Client: The target is a HEPN domain-containing protein from Actinomycetes, possibly just one domain of it. Where does my 89-residue minibinder sit?

Target: MKWEQGRVVVDHMIVDGELERVQASREHADRLLEQAKRHVESAEQTCASDPEGAYGMLYDAGRKALWSVLANQGLRPTRQGDHLAVYRAVTAQLDPPMGPQLRPFDRMRRQRHAAEYPQADTPELVSVDVLDDVPKIQAIVHIAEGVLDSMSVF

Starting binder: QDYFFDFFKDREDFLEFARSFLEFYVENGGDEELATEVWNIFLPMEDESPQALFFQFMNYFFTQLRERDPDVTNEDLNRLFEEFLERLQ

Here is the predicted structure of the unmutated complex.
Amino acid sequence: MKWEQGRVVVDHMIVDGELERVQASREHADRLLEQAKRHVESAEQTCASDPEGAYGMLYDAGRKALWSVLANQGLRPTRQGDHLAVYRAVTAQLDPPMGPQLRPFDRMRRQRHAAEYPQADTPELVSVDVLDDVPKIQAIVHIAEGVLDSMSVF
Amino acid sequence: QDYFFDFFKDREDFLEFARSFLEFYVENGGDEELATEVWNIFLPMEDESPQALFFQFMNYFFTQLRERDPDVTNEDLNRLFEEFLERLQ
């Protein structure tokens, strides 16, 4: 069955130069998902000693999970599109009903950016911040795994 | 939170979900013809995992619903889905 939801949005992103077509690769998608799973485990293991590093790793897990969906479809973000294009393209295709489960990625993207460019009043990340977001990223990994067979070449 | 992906142990669990969701949609003023069409498409599908069937089902249903009612919004569809999940509790 051909996937139709979000097609107009993704088409516009390609025309606008935020995404580009590449050869679809299930092997690449599977590798990205395996890396995402390892990143979640690493974030859990290191958050007590290095919460900022662990949060970045957890965020990268979510990014690679979303990227896996696009890689399987023969799409990738350009430099112009960056991490936001990955989130927008996958969300356009899966929302509804998965918008609420995907939305924490965008919050984490902004929070990770603030932590990399701290100002005097920027709160420090602590291990609880990492652990609270683990299940949210795990949900995104699970969603990505569940859709690869259904979301073929774009 | 992620009950959906743990719910579908087999195809029969998916079909029970799909039937109940379509009944809920019709009970809340939804288009019975659309519900019947979607049910008849997915009932005979056997070659997919329950997770794949779920995503294909929701994608097809929401796509068809939007084609028939262009005023429906993502918020409307998310509310429909969330209200159904609350009923299951």
């Amino acid at each position: 069955m051909k996937w139709e939801q979000g097609r107009v949005v993704v088409d516009h992103m390609i025309v606008d130069g935020e995404l580009e077509r590449v050869q679809a690769s299930r092997e690449h998608a599977d590798r990205l998902l395996e890396q995402a799973k390892r990143h979640v485990e690493s974030a859990e293991q290191t958050c007590a000693s290095d919460p900022e590093g662990a949060y970045g790793m957890l965020y990268d897990a979510g990014r690679k999970a979303l990227w896996s969906v696009l890689a399987n479809q023969g799409l990738r973000p350009t430099r112009q599109g960056d991490h936001l294009a990955v989130y927008r393209a996958v969300t356009a295709q899966l929302d509804p009903p998965m918008g609420p489960q995907l939305r924490p990625f965008d919050r984490m993207r902004r929070q990770r950016h603030a932590a990399e460019y701290p100002q005097a009043d920027t709160p420090e990340l602590v291990s609880v911040d990492v652990l609270d977001d683990v299940p949210k990223i795990q949900a995104i990994v699970h969603i990505a795994e569940g859709v690869l067979d259904s979301m073929s070449v774009f | 939170q992620d009950y959906f992906f743990d719910f579908f142990k087999d195809r029969e669990d998916f079909l029970e979900f799909a039937r109940s969701f379509l009944e809920f949609y019709v009970e809340n003023g939804g288009d019975e013809e659309l519900a019947t069409e979607v049910w008849n498409i997915f009932l005979p599908m056997e070659d997919e995992s329950p997770q794949a069937l779920f995503f294909q089902f929701m994608n097809y249903f929401f796509t068809q619903l939007r084609e028939r009612d262009p005023d429906v919004t993502n918020e409307d569809l998310n509310r429909l889905f969330e209200e159904f999940l609350e009923r299951l509790q």

Consultant: On a surface formed by the target's N-terminal loop, its loop from Asp95 to Met98, and its helix from His142 to Ser150. The binder's third helix makes most of the contact. Every structure and binding outcome here is a computed prediction, with no experimental measurement behind it.

Client: What do A52Q and F62Y do to the binder?

Consultant: The predicted effect is negative. Binder Ala52 makes a backbone hydrogen bond to target Ser150, and binder Phe62 rests on target Pro96 and Pro97. Larger, more polar replacements may fit poorly, but no reliable pose emerges to show how. The start remains the best design so far.

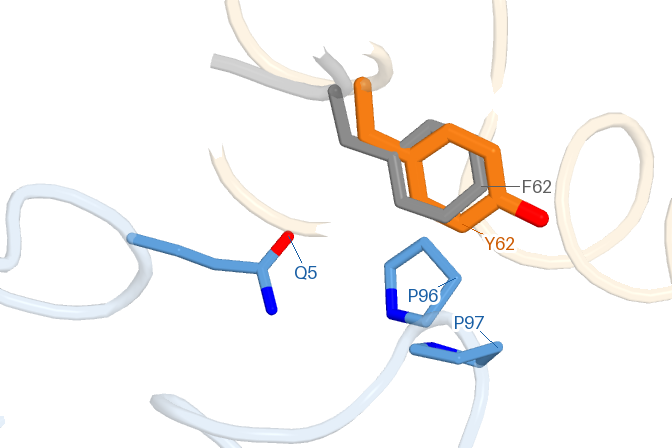
F62Y beside target Gln5, Pro96 and Pro97, with the old side chain gray, the new orange and the target's residues blue. These views use one predicted model apiece and draw its polar contacts as dashes; the text follows the consensus of the predictions, so the two can differ.

Client: And Q56V, R66D and L77Y?

Consultant: Their predicted effect is negative too, and the binder's placement is uncertain. Valine cannot reproduce binder Gln56's hydrogen bond to target Ser150. Aspartate would put negative charge near target Asp95, while tyrosine may crowd the spot where binder Leu77 meets target Pro96.

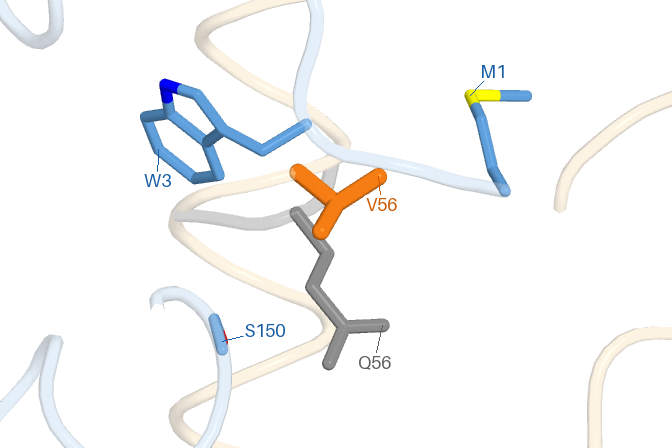
Q56V with target Met1, Trp3 and Ser150.

Client: What about M45I with M58A?

Consultant: The predicted effect is roughly neutral, so neither is kept. Binder position 45, in a loop, has no steady target contact either way. At 58, alanine still touches target Pro97, suggesting that methionine's length is dispensable.

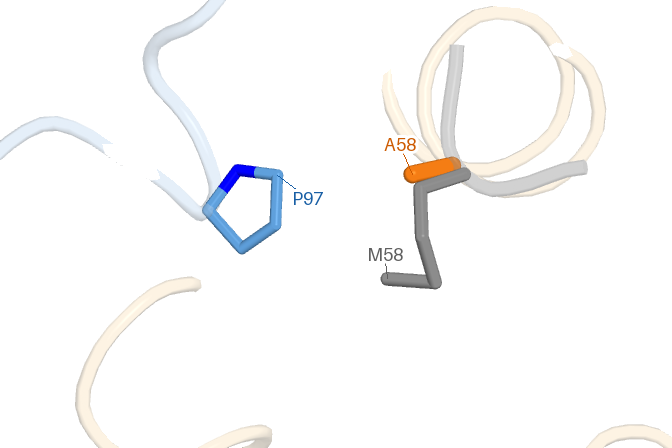
M58A next to target Pro97.

Client: How do Q51T, Q56N and T63V fare?

Consultant: The predicted effect is strongly positive, making this the best design so far. Binder Thr51 settles against target Gly146, which glutamine only grazed. Binder Asn56 keeps the hydrogen bond to target Ser150, and Val63 turns a faint contact with target Gln5 into packing. Binder Phe55 also gains target Leu94, although binder Glu67 now lies near the like-charged target Glu4. Compact side chains may seat the third helix better, but no single mutation can take the credit.

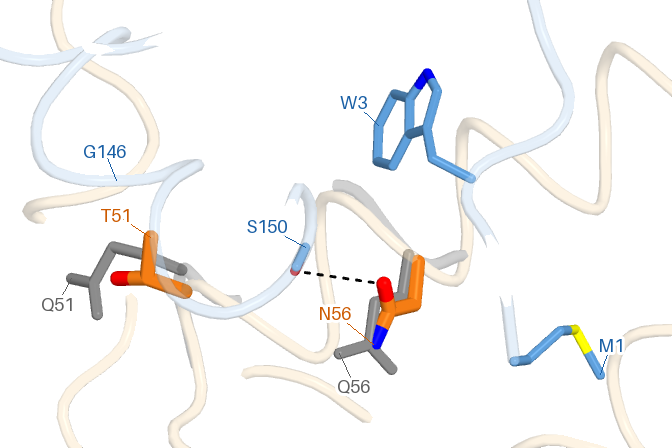
Q56N and Q51T with target Met1, Trp3, Gly146 and Ser150.

Client: Suppose that design takes E75D and E82Y.

Consultant: The predicted effect is positive, and both carry forward. Binder position 75 has no steady contact before or after. Further along the fourth helix, Glu82 merely brushes target Pro100, whereas Tyr82 lies against target Pro97 and Pro100 and hydrogen-bonds to the Pro97 backbone. Aromatic rings suit proline, which may outweigh the contacts lost: binder Phe55 with target Leu94, binder Asn74 with the target Asp95 backbone, and binder Asn78 with target Pro100.

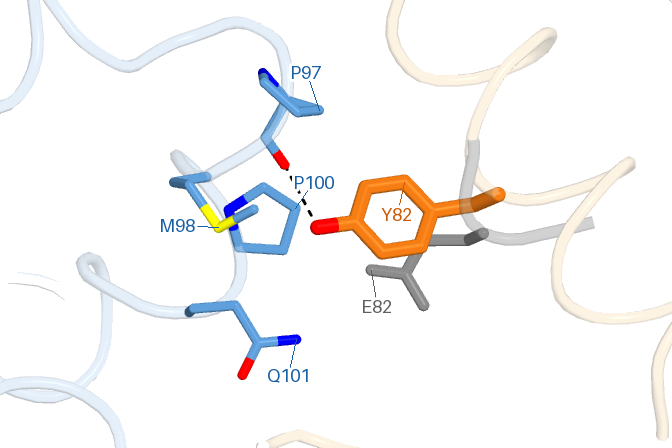
E82Y among target Pro97, Met98, Pro100 and Gln101.

Client: What do A52D, N74L and L77M do?

Consultant: The predicted effect is strongly negative, so none is kept. No trustworthy pose remains. Binder Ala52 hydrogen-bonds through its backbone to target Ser150, and aspartate would add bulk and charge beside target Asp149. Binder Asn74 and Leu77, both by target Pro96, change too, so the cause is unresolved.

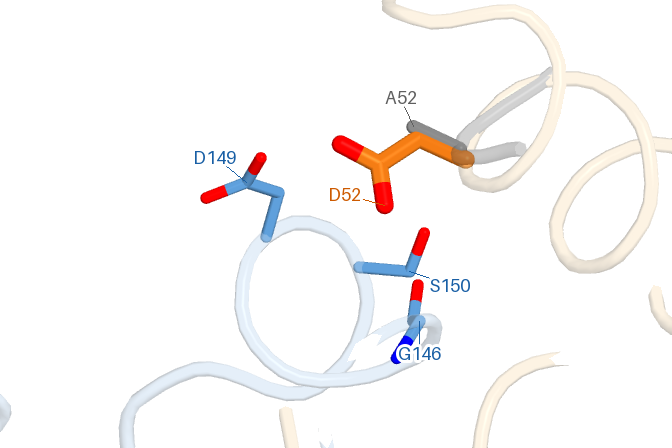
A52D laid onto the earlier pose, with target Gly146, Asp149 and Ser150.

Client: What happens with Y3L, N28Q and E67K?

Consultant: They have a positive predicted effect and join the best design so far. Binder Lys67 forms a salt bridge with target Glu4, where glutamate had no steady contact, so charge pairing is a plausible contributor, though it is not tried alone. Binder Leu3 only skims target Gln101, position 28 stays out of the interface, and binder Met58 loses its packing against target Pro97.

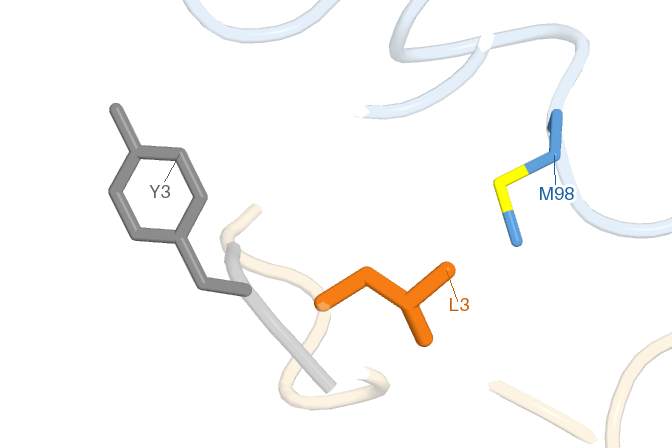
Y3L near target Met98, with the old binder laid onto the new pose.

Client: And A52D, F54Y and F55Y?

Consultant: The predicted effect is strongly negative, with no dependable pose, and the best design so far stands. Binder Phe54 leans on target Met98, and binder Phe55 nestles among target Trp3, Met98, Gly146 and Val147. Burying hydroxyls in this greasy patch may be costly, and binder Asp52 could be repelled by target Asp149. Both designs containing A52D fare badly, though neither isolates it.

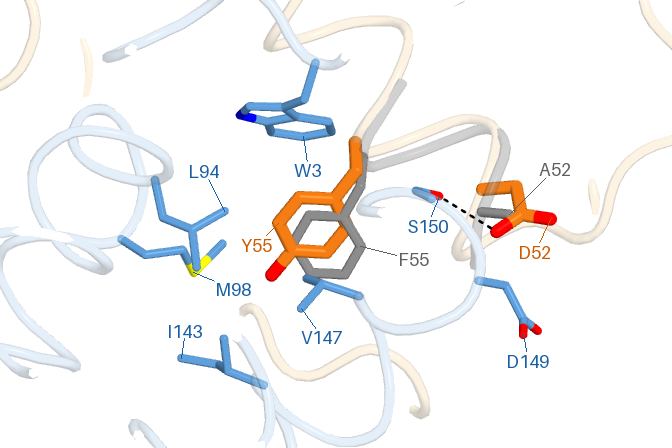
F55Y and A52D with target Trp3, Met98, Val147, Asp149 and Ser150.

Client: What of F55L and Y60D?

Consultant: A large negative effect is predicted. Binder Leu55 touches target Met98, Ile143 and Val147 but misses Trp3 and Gly146, and binder Asp60 gives up tyrosine's contact with target Met1. Binder Phe42 also leaves Met1, and binder Ala52 and Asn59 lose their hydrogen bonds, while Met58 and Asn74 pick up target Pro97 and Pro96. The two original rings may together anchor the target's N-terminus.

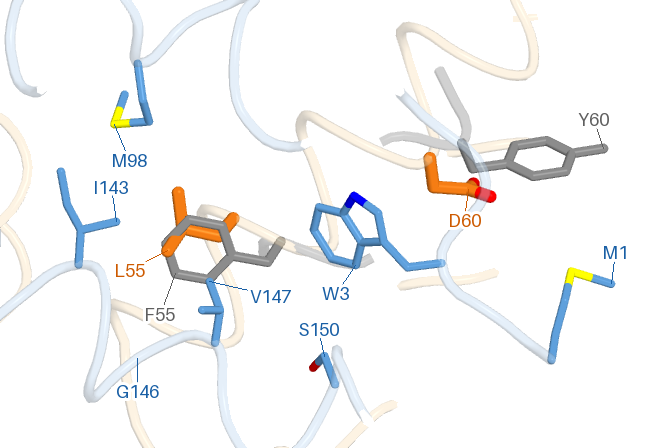
F55L and Y60D with target Met1, Trp3, Met98, Ile143 and Val147.

Client: And Q1Y, A52L and R66L?

Consultant: The predicted effect is strongly negative, and the pose shifts. Binder Leu52 loses the backbone bond to target Ser150, Leu66 trades arginine's hydrogen bond to target Gln5 for packing against target Glu4, and Tyr1 makes no steady contact. Binder Phe7 and Phe54 gain contacts, but Phe42, Thr51 and Phe55 lose target Met1, Gly146 and Trp3 respectively. Bulk at 52 may displace the helix.

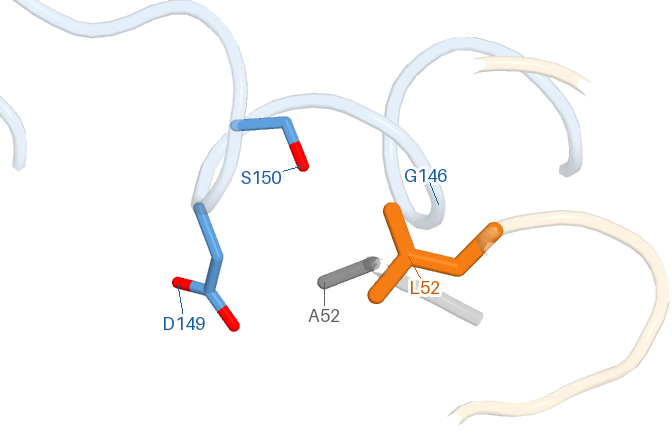
A52L beside target Gly146, Asp149 and Ser150.

Client: How about L3F, F62M and F81K?

Consultant: Their predicted effect is strongly negative, leaving the placement uncertain. Binder Leu3 is peripheral, but Phe62 covers target Pro96 and Pro97, and binder Phe81 also meets Pro97. Losing both rings probably weakens that nonpolar packing.

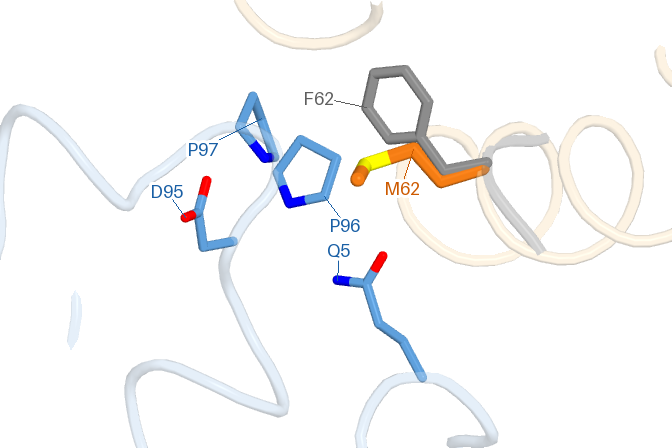
F62M laid onto the earlier pose, with target Gln5, Asp95, Pro96 and Pro97.

Client: What do F54H, V63I and L77F give?

Consultant: A strongly negative predicted effect, without a reliable pose. Histidine offers target Met98 a more polar partner. Binder Val63, against target Glu4 and Gln5, and binder Leu77, against target Pro96, may have no room to grow.

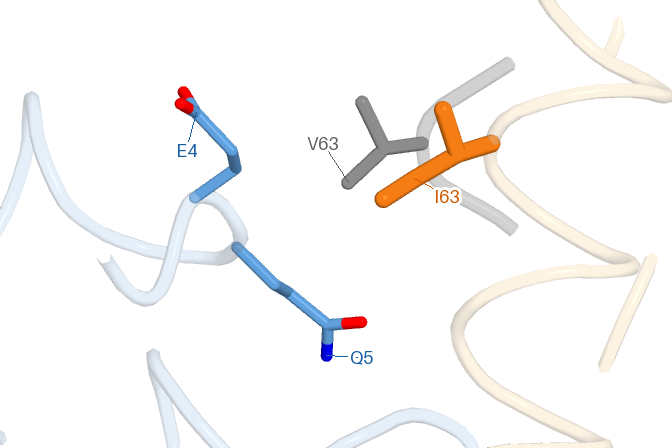
V63I beside target Glu4 and Gln5.

Client: And F5E, R66Y and K67S?

Consultant: The predicted effect is strongly negative. The pose is unresolved, but glutamate seems a poor substitute for binder Phe5 against target His142 and Ile143. The other mutations remove the side chains that bond to target Gln5 and Glu4.

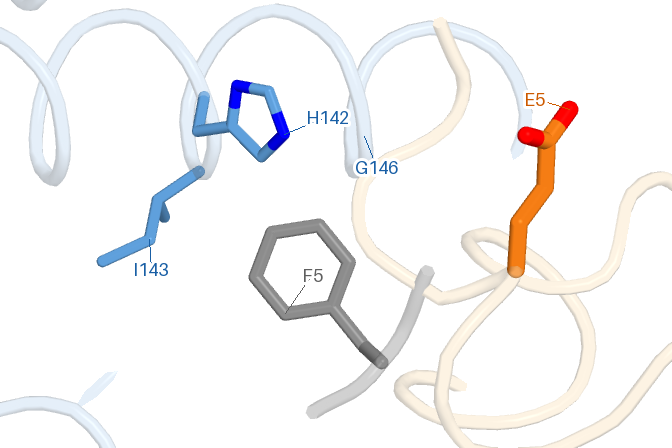
F5E laid onto the earlier pose, with target His142, Ile143 and Gly146.

Client: What about Y60H, N74V and F81M?

Consultant: Here the predicted effect is negative and large, with no settled placement. Binder Tyr60 and Phe81 present broad rings to target Met1 and Pro97, which their replacements may cover less well. Binder Asn74 only grazes target Asp95 and Pro96, but its mutation could contribute.

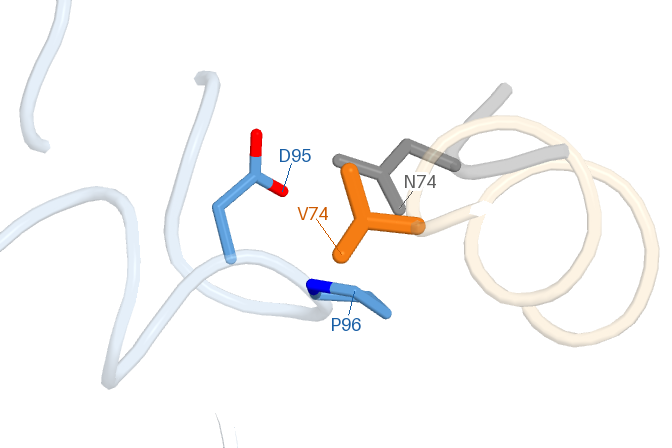
N74V near target Asp95 and Pro96.

Client: How do F62M, R66I and K67A fare?

Consultant: The predicted effect is strongly negative, and no clear pose emerges. Binder position 62 again loses its ring over the target prolines, while isoleucine and alanine cannot supply the hydrogen bond to target Gln5 or the salt bridge to target Glu4.

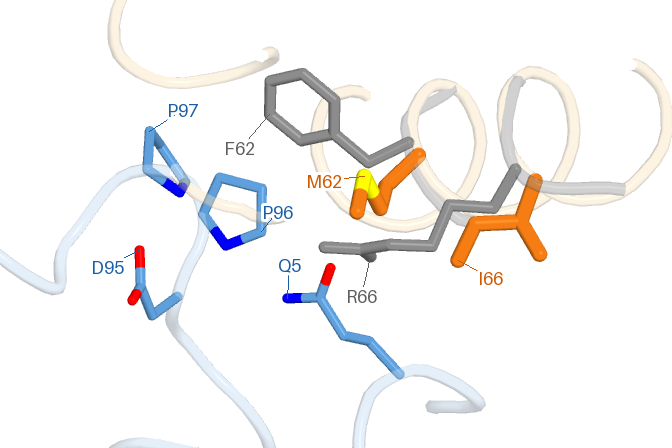
F62M and R66I laid onto the earlier pose, with target Gln5, Asp95, Pro96 and Pro97.

Client: And L3V, D6H and N59M?

Consultant: A strongly negative effect is predicted, with the pose in doubt. Binder Leu3 and Asp6 hardly reach the target, whereas Asn59 rests on target Trp3 and hydrogen-bonds to the target Gln5 backbone. Losing that amide is a plausible explanation, though the three mutations come together.

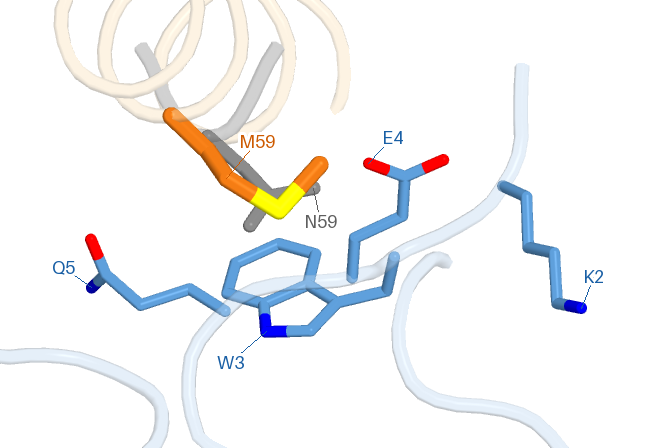
N59M with target Lys2, Trp3, Glu4 and Gln5.

Client: Which design is best overall?

Consultant: The one carrying Y3L, N28Q, Q51T, Q56N, T63V, E67K, E75D and E82Y. It is predicted to be far better than the start, with a confidently modelled interface.

Final binder: QDLFFDFFKDREDFLEFARSFLEFYVEQGGDEELATEVWNIFLPMEDESPTALFFNFMNYFFVQLRKRDPDVTNDDLNRLFYEFLERLQ

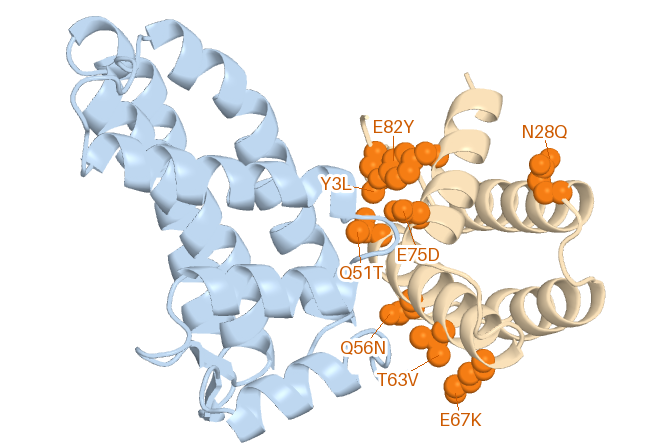
The final complex, with the target pale blue, the binder pale orange and side chains that differ from the start as orange spheres.

Client: What does this target want from a binder?

Consultant: The predictions favor binder Phe55 in the patch around target Trp3 and Met98, flanked by binder Phe5 and Phe54, with Phe42 and Tyr60 on target Met1. They favor binder Phe62, Leu77, Phe81 and Tyr82 over the target prolines, and compact residues at binder positions 51, 52, 56 and 63. Binder Asn56, Asn59, Arg66 and Asn78 supply hydrogen bonds, and Lys67 pairs with target Glu4. Although the mutations come in groups, the predictions argue against bulk or negative charge at 52, replacing the interface rings, and removing those polar partners.